# Side-chain changes in a minibinder against pyridoxine/pyridoxamine 5'-phosphate oxidase

The target was pyridoxine/pyridoxamine 5'-phosphate oxidase.

Target sequence: MLDLTGHRKEYTTRGLLESDAGTDPLLLFETWLREALALDLPEPYAMTLATATPTGMPSARILLMRHFDERGLVFFSNYHSRKGEELAANPHGAMVFFWPEVERQVRVEGLVERVEAEESDAYHQLRPPESRLGSAASPQSRAIAHRDILEDMVAALRRQYPDGPPRPPHWGGYRLVPSAFEFWQGRPSRLHDRLRFWRDGDGWLRQRLAP

Starting binder sequence: SEERRRRFERRGQEAWDILVRLAGGDPRSAERLANRILNRAVRRRGPDTAEQLARVFLRRASGKHRRAGERLLDRYSREGLRRDDFYDDDDYYD

All structures and binding outcomes described here were predicted by computation, and none was measured.

## Contacts with target Leu39, Asp40 and Val102

Applied to the starting binder, L22N was predicted to be detrimental to binding. Leu22, in binder helix 1, had rested against target Val102, and with asparagine there the binder could not be placed reliably. The polar amide was probably a poor partner for the nonpolar valine. The starting binder remained the parent, the best design so far and the basis for the next mutant.

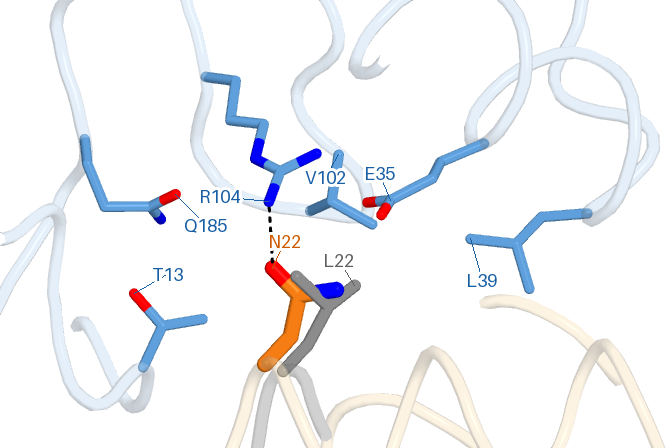
Binder change L22N, with the old side chain in gray, the new one in orange, and target residues including Leu39 and Val102 in blue. Throughout, dashed lines are the polar contacts of just the one model drawn; the description keeps to bonds found in a majority of the models.

With A41R, the modelled interface was likely better than the parent's. Ala41, in binder helix 2, had made no consistent contact, whereas arginine formed a salt bridge with Asp40 in a target loop. The neighbouring binder Arg40 also gained packing against target Glu101. The long, positive side chain appeared to reach an acid that alanine could not, and this mutant became the parent.

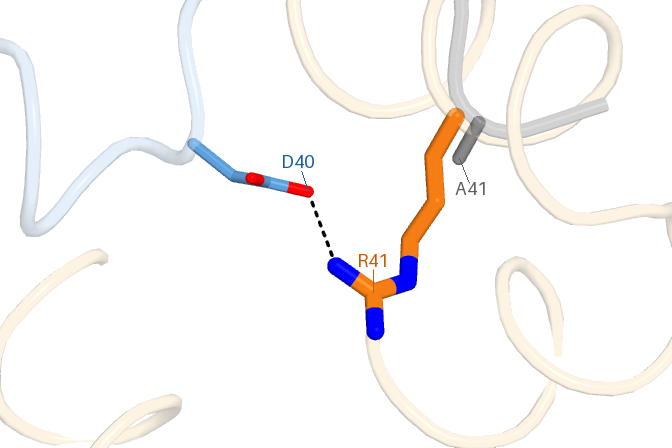
Binder change A41R with target Asp40.

Given E14V, L19N and R36K together, predicted binding dropped sharply. In binder helix 1, Glu14 and Leu19 had lain against Ala38 and Leu39 of a target helix, respectively. In helix 2, Arg36 had packed against target Glu101, hydrogen-bonded to its backbone and formed a salt bridge with Glu103, despite the nearby positive charge of target Lys9. The mutant gave no dependable complex, and the loss could not be assigned to one change. None was kept.

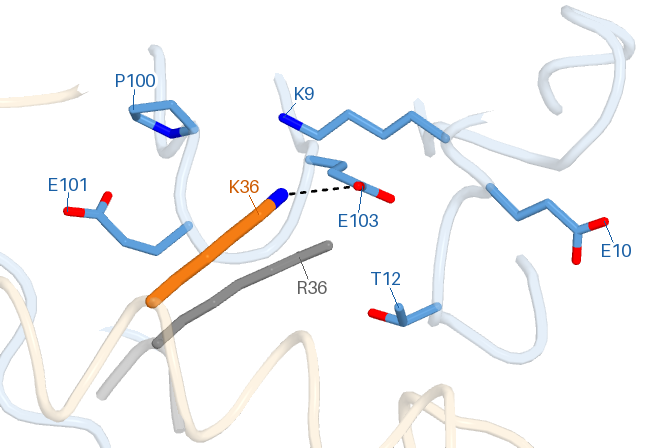
Binder change R36K with target residues including Lys9, Glu101 and Glu103.

With L19N alone, computed binding suffered badly, and the parent was retained. The helix 1 leucine had made a hydrophobic contact with target Leu39, while the asparagine mutant had no well-defined binding position. This shorter, polar side chain was thus enough to cause a large loss, although that did not clear E14V or R36K.

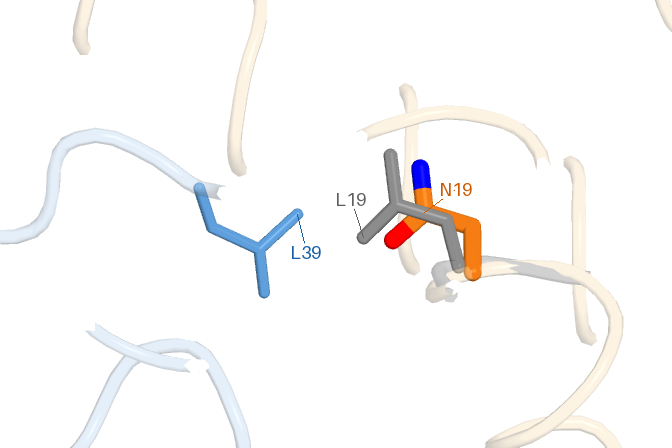
Binder change L19N with target Leu39.

The mutant combining E14N, L19M and R44L was predicted to bind far worse and was discarded. Binder Glu14, Leu19 and Arg44 (helix 2) had contacted target Ala38, Leu39 and Pro42, respectively, and no trustworthy arrangement emerged for their replacements. Methionine kept position 19 nonpolar but altered its shape, while leucine removed a positive charge near target Asp40. Either could have mattered, as could the shorter side chain at position 14.

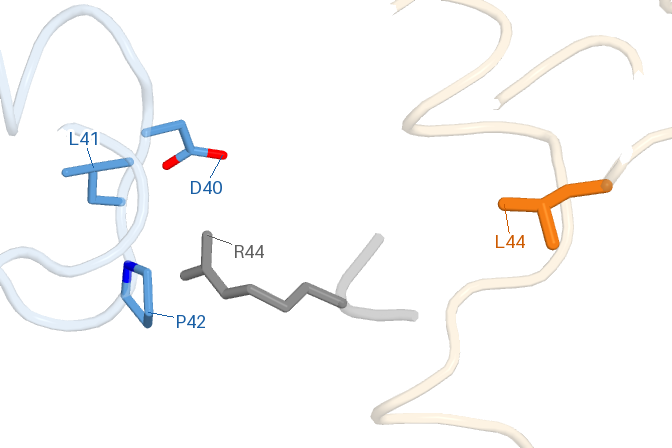
Binder change R44L, laid onto the parent's pose, with target Asp40, Leu41 and Pro42.

## Around the target's Thr12 and Glu101 loops

Where S29R, L33I and R45T were made, all in binder helix 2, expected affinity fell steeply. Ser29 had grazed target Thr12, Leu33 had packed against Thr13, and Arg45 had formed a salt bridge with Asp40. The mutant's placement was uncertain. Added bulk at position 29, the lost charge pair and two β-branched residues, which tend to destabilize helices, were all plausible causes. The parent was unchanged.

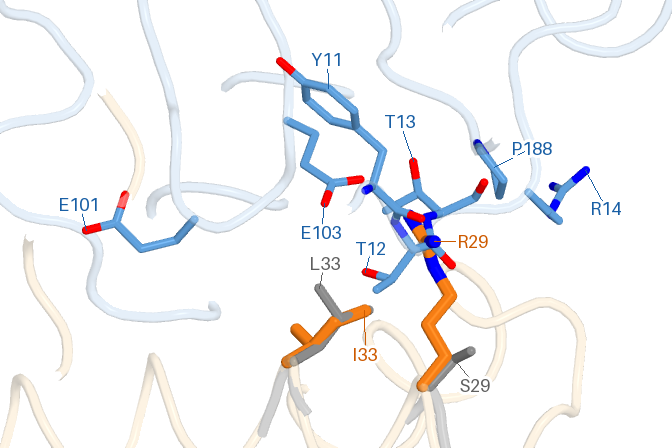
Binder changes S29R and L33I, laid onto the parent's pose, with target residues including Thr12, Thr13 and Glu101.

R32K was predicted to be neutral for binding. At this helix 2 position, lysine lay against target Thr12 as arginine had, suggesting that either long, positive side chain could supply the contact. The change was not carried forward.

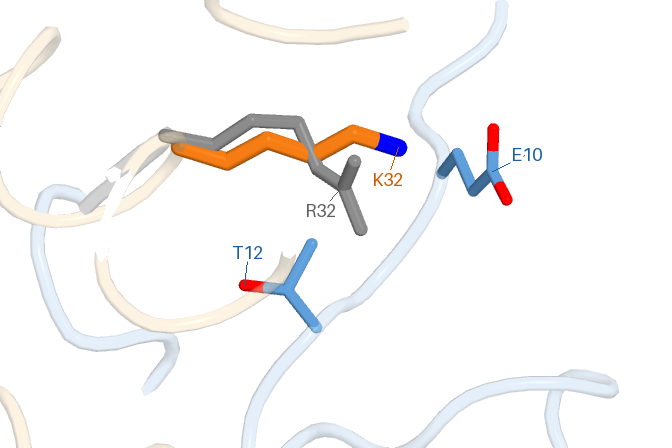
Binder change R32K with target Glu10 and Thr12.

The computed interface for R36Y was likely far worse than the parent's. From helix 2, Arg36 had engaged target Glu101 and Glu103, but tyrosine left the binder without a convincing fit. A rigid, uncharged ring could not replace the salt bridge and probably suited this acidic patch poorly. Arg36 was retained.

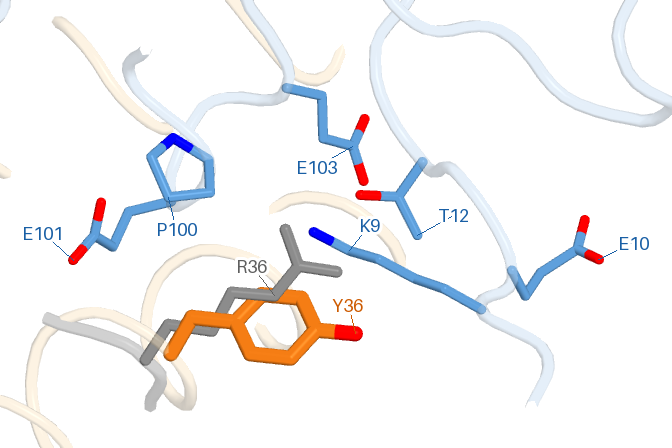
Binder change R36Y with target residues including Lys9, Pro100, Glu101 and Glu103.

Given E31R, modelled binding dropped, and the mutant was set aside. Glu31, in binder helix 2, had no persistent target contact, yet reversing its charge left the complex poorly defined. The contacts did not explain this result.

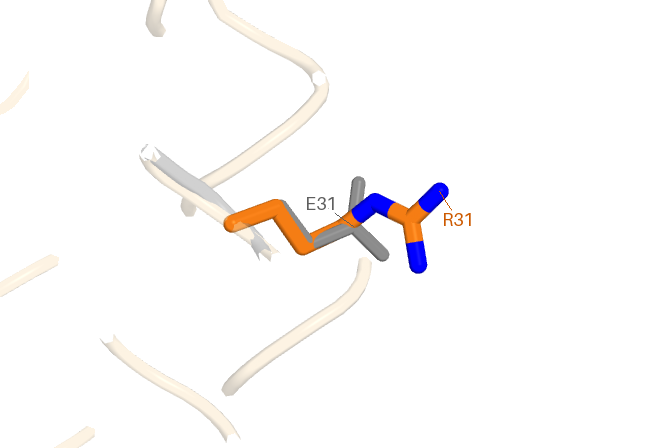
Binder change E31R, with no target residue close enough to be drawn.

In the case of A23R, predicted binding suffered. Ala23, in binder helix 1, had only brushed target Thr12, and the arginine mutant could not be positioned with confidence. There may have been too little room for a large side chain, and the parent kept its alanine.

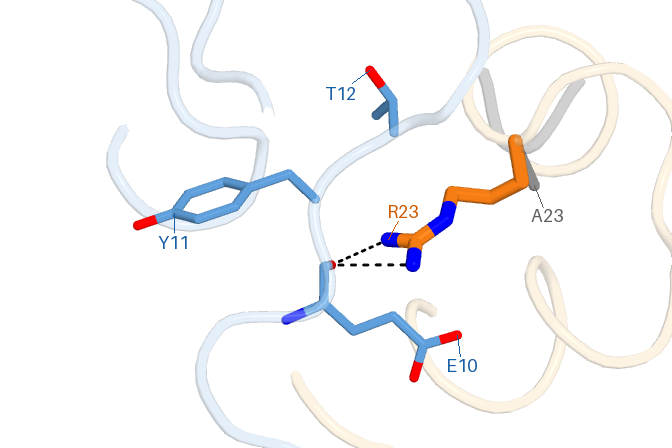
Binder change A23R with target Glu10, Tyr11 and Thr12.

The mutant carrying R21S, R32Y and Y92E probably bound better, according to the prediction. In binder helix 1, position 21 exchanged a salt bridge with target Glu35 for a hydrogen bond from its backbone to target Arg14. In helix 2, Tyr32 packed against target Tyr11, where Arg32 had met Thr12. Position 92, in a binder loop, made no lasting contact before or after.

Binder Arg36 also shifted its hydrogen bond from the backbone of target Glu101 to that of Pro100, and binder Arg40 lost its packing against Glu101. The aromatic pairing and the new bond to Arg14 may have improved the hold on the target's N-terminal loop, but no change was tested alone. All three passed into the new parent.

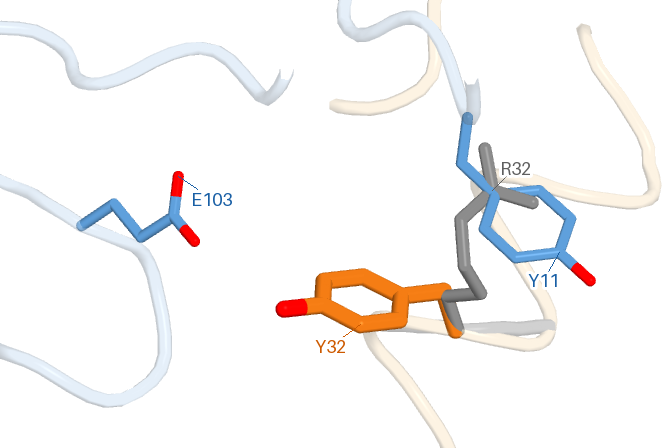
Binder change R32Y, with the earlier binder laid onto the new pose, beside target Tyr11 and Glu103.

## Along target residues Glu35 to Pro42

Where L19R was made, predicted affinity fell a long way, and the parent stood. Leu19 in helix 1 had still been seated against target Leu39, and arginine yielded no credible complex. Together with L19N, this suggested that the site needed a nonpolar side chain.

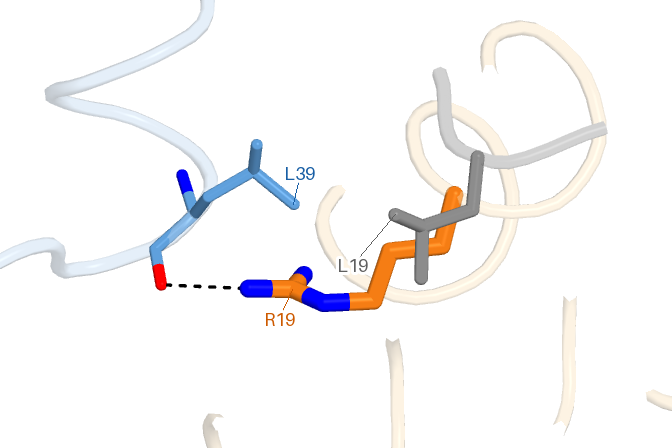
Binder change L19R with target Leu39.

Applied to this parent, R40N was predicted to be highly beneficial. Arg40, in binder helix 2, had formed a salt bridge with target Glu101. Asparagine hydrogen-bonded to the same residue and also packed against target Pro42. A compact amide apparently fitted between the two target loops better than a long, flexible arginine, even at the cost of a charge pair. This mutant became the parent.

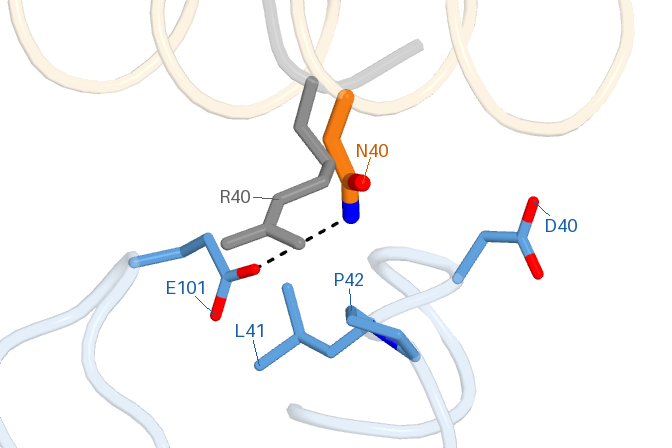
Binder change R40N with target Asp40, Leu41, Pro42 and Glu101.

For I18L, S21N and S29R together, the modelled interface was likely far worse than the parent's. In binder helix 1, Leu18 kept the isoleucine's contacts with target Glu35 and Leu39, but Asn21 only skimmed target Arg14, losing the hydrogen bond. In helix 2, Ser29 had packed against target Thr12 and hydrogen-bonded to its backbone, whereas Arg29 lay against target Pro188.

Binder Glu14 and Tyr32 also lost their packing with target Ala38 and Tyr11, suggesting that the binder had shifted. Both mutants containing S29R fared far worse, which cast suspicion on it without isolating its effect. None of the three changes was kept.

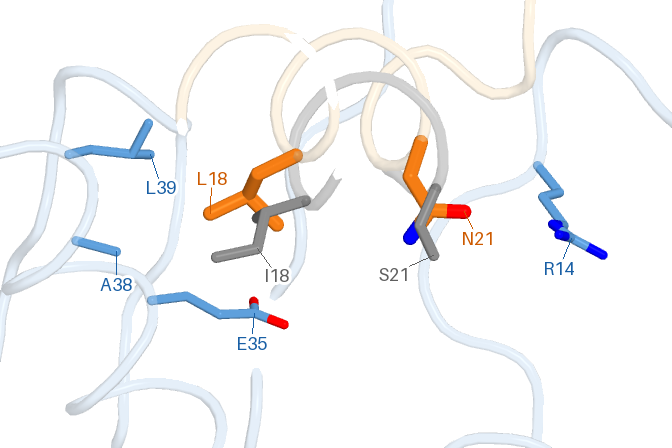
Binder changes I18L and S21N with target Arg14, Glu35, Ala38 and Leu39.

Given R11K, computed binding stayed about level. Arg11, in binder helix 1, had no stable contact, and lysine made only a glancing one with target Ala38. Preserving the charge at this peripheral position seemed to matter little either way, and the parent was retained.

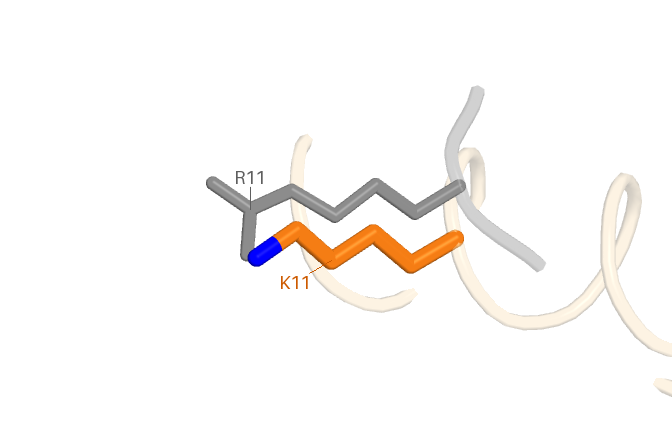
Binder change R11K, with no target residue near enough to be shown.

## The interface as a whole

The best design was the R40N mutant, which also carried R21S, R32Y, A41R and Y92E. It was predicted to bind far better than the starting binder, with a confidently modelled interface.

Final binder sequence: SEERRRRFERRGQEAWDILVSLAGGDPRSAEYLANRILNNRVRRRGPDTAEQLARVFLRRASGKHRRAGERLLDRYSREGLRRDDFYDDDDEYD

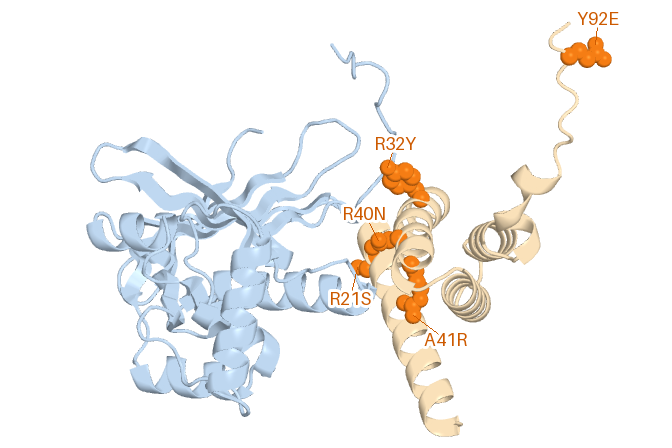
The final complex, with the target in pale blue, the binder in pale orange and the side chains that differ from the start as orange spheres.

On binder helix 1, the predictions favored a nonpolar patch, with Ile18 and Leu19 against target Leu39 and Leu22 against Val102. Along the target's N-terminal loop, the favored design used the backbones of binder Ser21 and Leu22 to hydrogen-bond to Arg14, a small Ser29 to meet Thr12 and an aromatic Tyr32 to meet Tyr11, although the separate value of these contacts was not established.

On helix 2, the predictions favored positive charge facing the target's acids, with Arg36 paired with target Glu103, and Arg41, Arg44 and Arg45 around target Asp40. Binder position 40 was the exception, where asparagine between target Pro42 and Glu101 did much better than arginine. They disfavored polar replacements for binder Leu19 or Leu22, tyrosine at position 36, and arginine at positions 19, 23, 31 and possibly 29.